# Substitutions in a minibinder against a FeoA domain protein

The target is a FeoA domain protein from Clostridiaceae.

Target sequence: MNNTVSLTFQNTCEVLQGSLKLSDVPLGKACKVRTINAQGLLRNRMLDIGIIPDTEIKAMRRNRTGDTTAFLIRGALMALRREESSLIDIELIQEN

Starting binder sequence: SGEEMLLLILQAIRYIIGHPRFFFEYYGNAEDAIRFFGDVLEIFEDILEEVDKEDPAFVEYFRRNRSRYLREYEEAIEEAEEEEAQ

Backbone model:
Amino acid sequence: MNNTVSLTFQNTCEVLQGSLKLSDVPLGKACKVRTINAQGLLRNRMLDIGIIPDTEIKAMRRNRTGDTTAFLIRGALMALRREESSLIDIELIQEN
Amino acid sequence: SGEEMLLLILQAIRYIIGHPRFFFEYYGNAEDAIRFFGDVLEIFEDILEEVDKEDPAFVEYFRRNRSRYLREYEEAIEEAEEEEAQ
Repeated sequence: MNNTVSLTFQNTCEVLQGSLKLSDVPLGKACKVRTINAQGLLRNRMLDIGIIPDTEIKAMRRNRTGDTTAFLIRGALMALRREESSLIDIELIQEN
Repeated sequence: SGEEMLLLILQAIRYIIGHPRFFFEYYGNAEDAIRFFGDVLEIFEDILEEVDKEDPAFVEYFRRNRSRYLREYEEAIEEAEEEEAQ
């Protein structure tokens, strides 16, 4: 049984909310990379620009259609399409 | 600062213009690769406007040069397209 107790505990939802996609990160918010699901050329580009596990990324601005976002990644500005950023699992940065 | 942000933007533009084979191959055609860059330039201009509203010198510099960035990219993509056709 994957637990009714676990689901009830997870109604506070803080731990499971951390499995969002980079495409879901609100503008102005920062996140930490968990998993890169991209393959081939896209994976190579992501690695080249510094997207690896534990990398901190901040969503800066979207275009008018919302399909392209500029991200701040390891001190560099990079633009990704939604279809690209949806291949990256992230955890939102918790605040103390 | 607007200056620091412009420098980051110019570095990003140089990266994209410098990798036309990747973008042409990834998008599969010149039209889509060029459309992507147009969307990027729109975003970068918007960021410059927001970062330093009191000093428009950096966003005005970007605006004056925006068509040149696009033209340089279009030429690079066309070159990559011609290479693939061989």

All structures and binding changes described here are computed predictions, not laboratory measurements.

## 1. F36W and D39W

It would seem that F36W with D39W leaves predicted affinity far below that of the starting design, which remains the current lead. The binder's Trp36 rests against target Ala79 and Arg81, as Phe36 does. Trp39, however, gives up the aspartate's salt bridge to Arg81 and lies against target Asp67. Losing that bridge may outweigh relieving the repulsion between the aspartates, though neither substitution is tested alone.

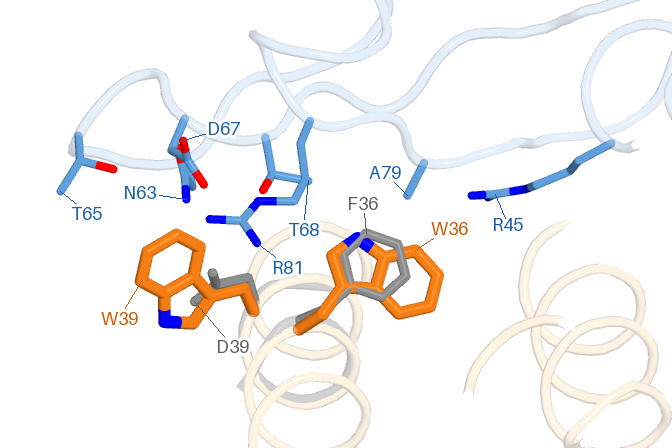
F36W and D39W near target Asp67, Ala79 and Arg81, with old side chains gray, new ones orange and target residues blue. Here and below, any dashes link polar atoms that lie close in one sampled model; the text follows the consensus of the predictions, so the two can differ.

## 2. Y27N and D39W

For Y27N with D39W, predicted binding worsens sharply, and the pair is dropped. The binder cannot be placed reliably, so its new contacts are unknown. In the current lead, Tyr27 hydrogen-bonds to target Glu84 and Asp39 pairs with target Arg81, so the design probably sacrifices useful polar anchors.

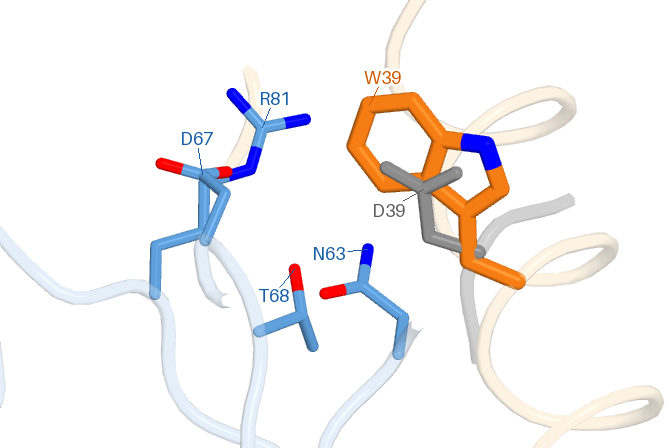
D39W beside target Asn63, Asp67, Thr68 and Arg81.

## 3. E25Q and R35S

With E25Q and R35S in place, the binder is predicted to bind better and becomes the current lead. Before and after, binder position 25 only grazes target Leu41, and position 35 target Arg81. Removing a positive charge near Arg81 may help, but the contacts offer no clear explanation; the binder's Tyr15 even loses its hydrogen bond to target Asp48.

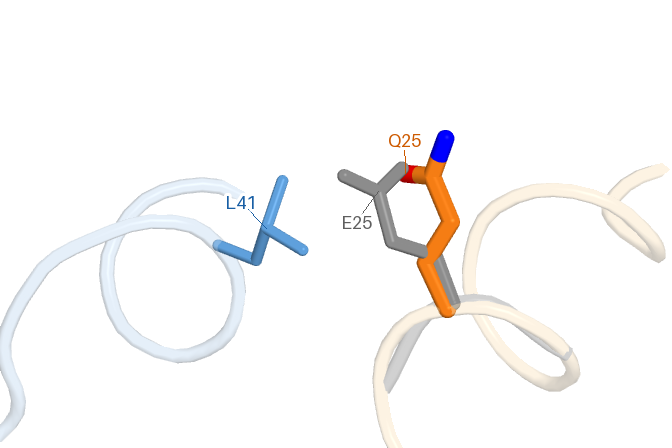
E25Q beside target Leu41.

## 4. P20A

Once P20A is introduced, binding is expected to increase over the current lead, and the substitution is kept. Neither proline nor alanine makes lasting contact with the target. Over on the binder's second helix, though, Glu42 gains contact with target Asn63 and a hydrogen bond to the backbone of target Arg64. Alanine suits a helix better than proline, so a relaxed first helix may let the binder seat differently.

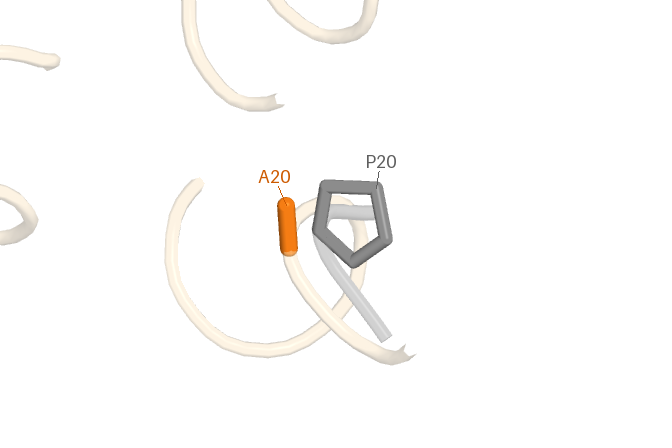
P20A, with no target residue near enough to show.

## 5. Y26F

The prediction for Y26F is severely impaired binding, so Tyr26 stays. Both rings lie against target Leu42 and Glu84, and only a hydroxyl distinguishes them. The visible loss is next door, where the binder's Tyr27 no longer hydrogen-bonds to Glu84. That suggests an indirect penalty, through disturbance of the neighbouring tyrosine.

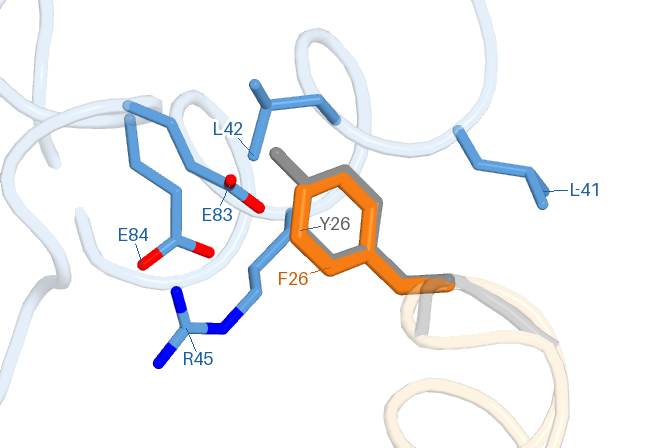
Y26F among target Leu41, Leu42, Arg45 and Glu84.

## 6. S35E and I47E

S35E with I47E appears to leave predicted affinity lower, and neither is kept. The binder's Glu35, like the serine, only brushes target Arg81. Glu47 retains the isoleucine's contact with target Arg61 and adds a salt bridge, while binder Phe22 reaches target Leu42. Yet Glu42 loses its contact with target Asn63 and its bond to the Arg64 backbone, which may cost more than the new charge pair returns.

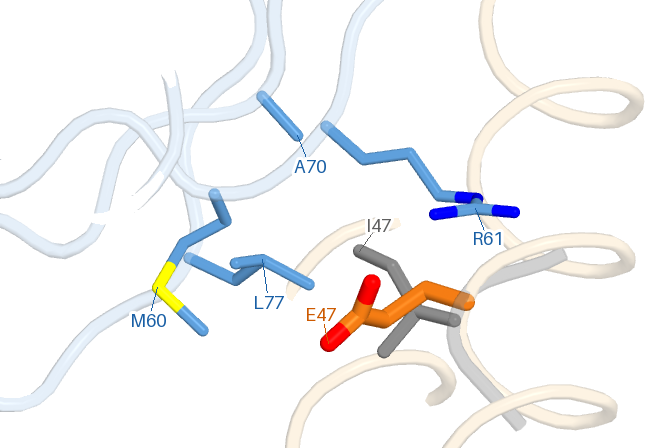
I47E near target Met60, Arg61, Ala70 and Leu77.

## 7. L8F and Y15E

For L8F with Y15E, modelled binding roughly holds, and the current lead stands. Binder position 8 stays at the fringe of target Gly75 and Leu77. Position 15 trades packing against target Ile49 for a salt bridge to target Arg45. Elsewhere, binder Phe22 meets target Leu42 and Tyr26 hydrogen-bonds to target Glu84, but Tyr27 leaves target Arg81. The gains and losses plausibly cancel.

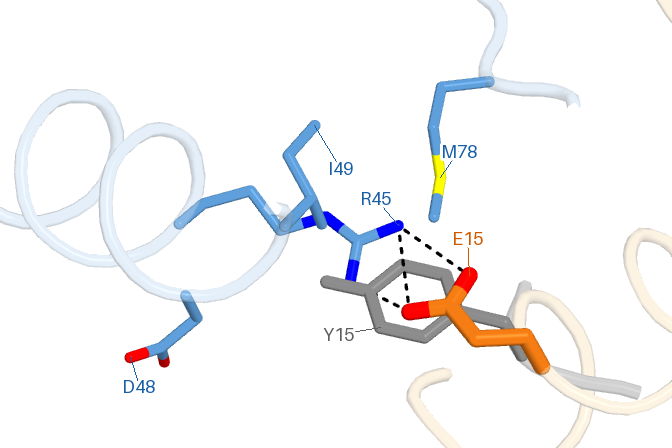
Y15E near target Arg45, Asp48, Ile49 and Met78.

## 8. Y15F and I43Y

With Y15F and I43Y in place, the binder is predicted to bind far worse, and the design is set aside. No dependable arrangement of the complex emerges. In the current lead, Tyr15 touches target Ile49, while Ile43 nestles among target Arg61, Arg62, Asn63, Thr68 and Thr69. A tyrosine may be too large for that niche, although Y15F could also contribute.

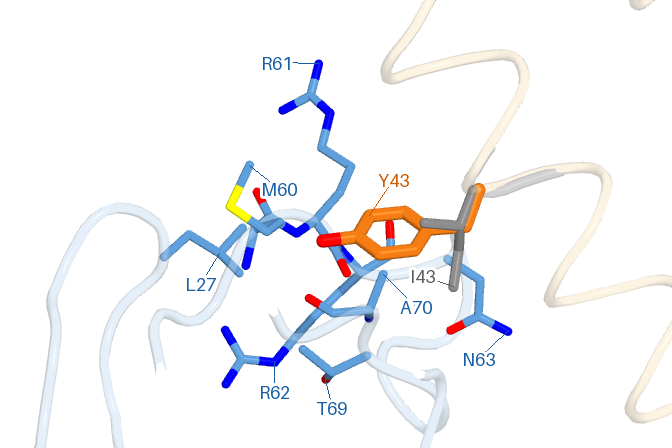
I43Y laid onto the current lead's pose, near target Arg61, Arg62, Asn63 and Thr69.

## 9. I9Y and Y26I

Once I9Y and Y26I are made, binding is expected to stay about level with the current lead, which is retained. The binder's Tyr9 settles against target Ala70 and Leu77, where isoleucine only skims Leu77, and binder Met5 and Leu8 join it on that leucine. Position 26 shifts from target Leu42 and Glu84 to Leu41. Binder Phe23 and Val40 let go of target Arg45 and Ala79, respectively, so packing seems merely redistributed.

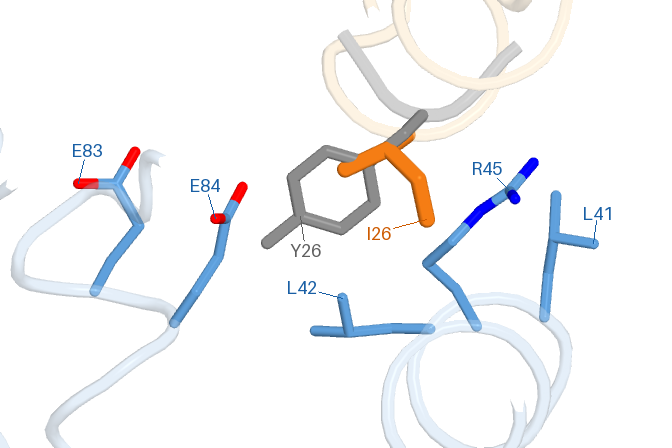
Y26I beside target Leu41, Leu42 and Glu84.

## 10. F22D and F36W

The computed result for F22D with F36W is weaker binding, so both are discarded. The binder's Phe22 covers target Leu41 and Arg45, whereas Asp22 finds no stable partner, even in that arginine. Trp36 keeps the contacts with target Ala79 and Arg81. Binder Ile16 and Tyr26 gain interactions, but Asp39 loses its bridge to Arg81, and Glu42 its hold on target Asn63 and the Arg64 backbone. Either substitution could be responsible.

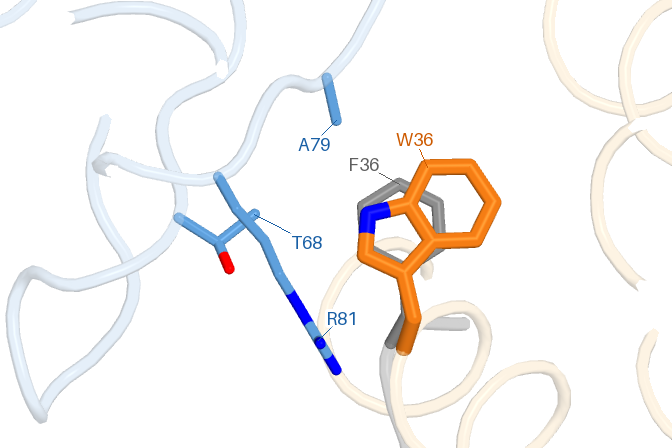
F36W against target Thr68, Ala79 and Arg81.

## 11. Y26W and E42L

It would seem that Y26W with E42L lowers predicted affinity, leaving the current lead unchanged. The binder's Trp26 preserves packing against target Leu42 and Glu84 and hydrogen-bonds to the latter. Leu42 of the binder, however, disengages, forfeiting the glutamate's contact with target Asn63 and its salt bridge and backbone hydrogen bond to target Arg64. Binder Ile43 also slips off target Thr69. The weakened grip around this loop is the likelier cause.

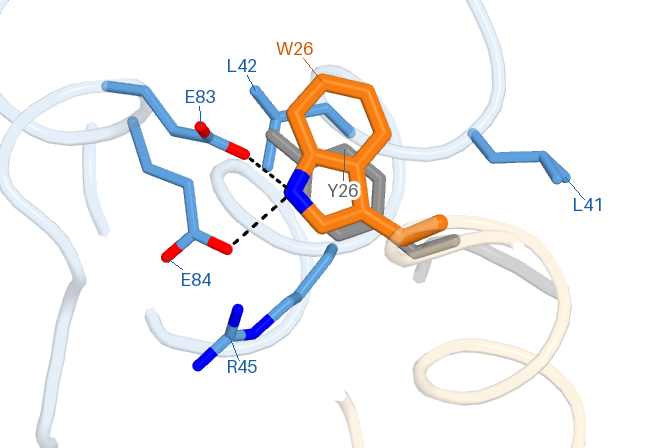
Y26W near target Leu42, Arg45 and Glu84.

## 12. G2K and Y26L

For G2K with Y26L, predicted binding improves, and this design becomes the current lead. Binder position 2 has no persistent target contact in either form. Leu26 keeps the hydrophobic contact with target Leu42 while releasing target Glu84, and binder Asp39 now packs against target Thr68. Position 26 evidently can do without a ring or hydroxyl, but the gain cannot be assigned to either substitution alone.

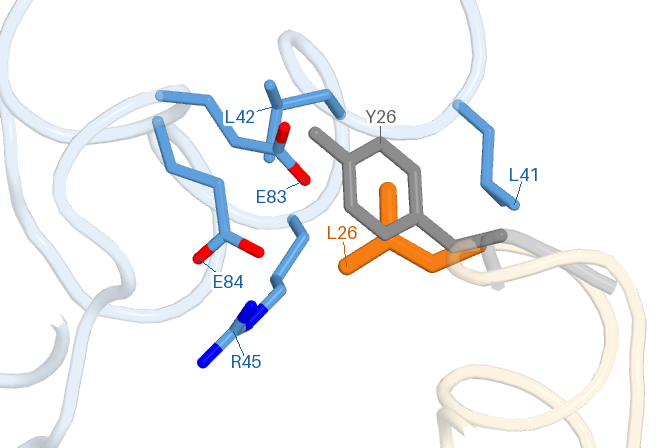
Y26L among target Leu41, Leu42 and Glu84.

## 13. A57S

With A57S in place, the binder is expected to bind about as well as before, and the change is not adopted. The position lies on the binder's third helix, where neither side chain engages the target, so the added hydroxyl presumably has little to influence.

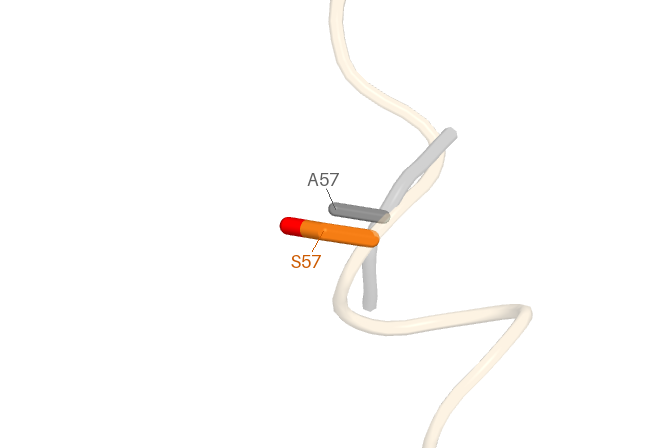
A57S, with no target residue close enough to draw.

## 14. D32R

Once D32R is introduced, binding is expected to remain near that of the current lead, which keeps Asp32. The aspartate hardly reaches target Arg81. Arginine forms a salt bridge with target Glu83 but brings its positive charge close to Arg81, so attraction and repulsion may offset each other. Meanwhile, binder His19 replaces Phe23 against target Arg45, and Leu26 touches target Glu84.

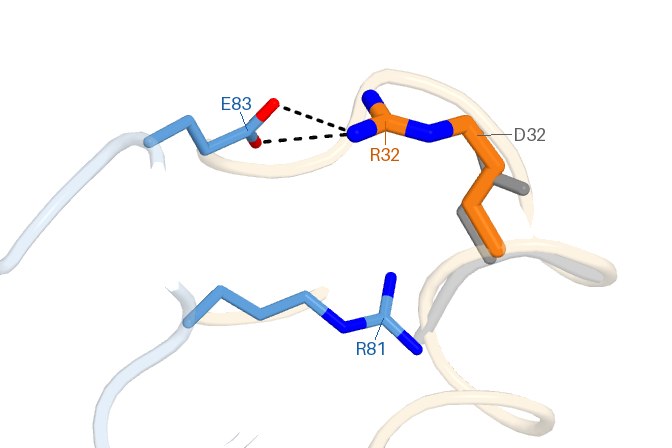
D32R near target Arg81 and Glu83.

## 15. E60R and E78A

The prediction for E60R with E78A is essentially unaltered binding, and neither is carried forward. Both sit on the binder's third helix, without sustained target contact before or after. Making the binder less negative at these sites appears to matter little.

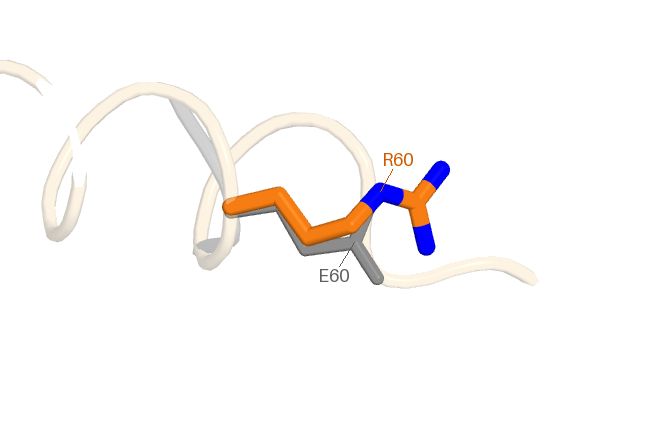
E60R, with no target residue within drawing range.

## 16. I43T and F44V

I43T with F44V appears to leave predicted affinity far lower, and the current lead stands. The variant's placement is too uncertain to read contacts from. In the current lead, Ile43 fills the niche by target Arg61 and Thr69, and Phe44 lies against target Leu77. Shrinking both side chains, and making one polar, probably removes central hydrophobic packing.

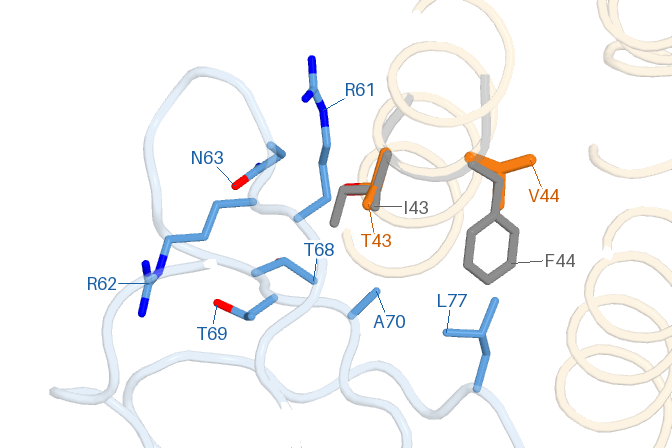
I43T and F44V laid onto the current lead's pose, near target Arg61, Thr68, Thr69 and Leu77.

## The final design and what the target wants

The best design overall is design 12, which carries G2K, P20A, E25Q, Y26L and R35S. It is predicted to bind far better than the start, with a confidently modelled interface.

Final binder sequence: SKEEMLLLILQAIRYIIGHARFFFQLYGNAEDAISFFGDVLEIFEDILEEVDKEDPAFVEYFRRNRSRYLREYEEAIEEAEEEEAQ

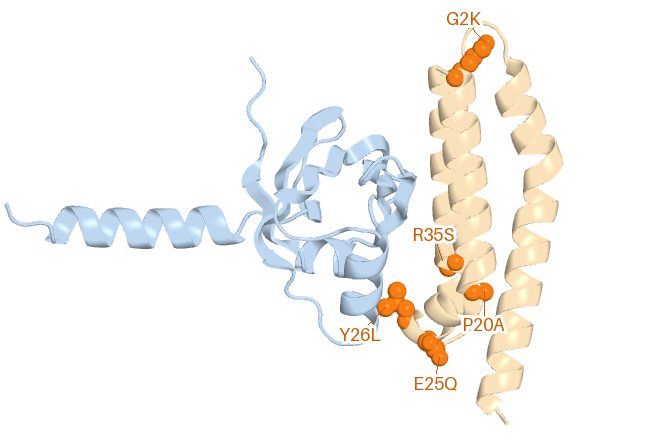
The whole final complex, with the target pale blue, the binder pale orange and side chains that differ from the start as orange spheres.

The predictions favor hydrophobic packing bordered by acidic side chains that meet the target's arginines. On the binder's second helix, Phe36 and Val40 cover target Ala79, Phe44 covers target Leu77, and Ile43 and Ile47 lie against target Arg61. Binder Asp39, Glu42 and Glu50 pair with target Arg81, Arg64 and Arg61, respectively. Glu42 looks especially valuable, since each design seen to lose its hydrogen bond to the target backbone fares worse.

On the first helix, the predictions favor tyrosine at 27, bonded to target Glu84, and alanine over proline at 20. Binder Ala12, Tyr15 and Phe23 supply packing against target Leu77, Met78 and Arg45, respectively. Leucine serves at 26, at least alongside Lys2, whereas phenylalanine does poorly.

They disfavor designs that remove the acids at 39 or 42, resize Ile43, or put tryptophan at 36, aspartate at 22 or glutamate at 47, though all these warnings come from paired substitutions. Extra salt bridges bring no predicted gain when other contacts are lost, and the changes tried on the third helix make little difference.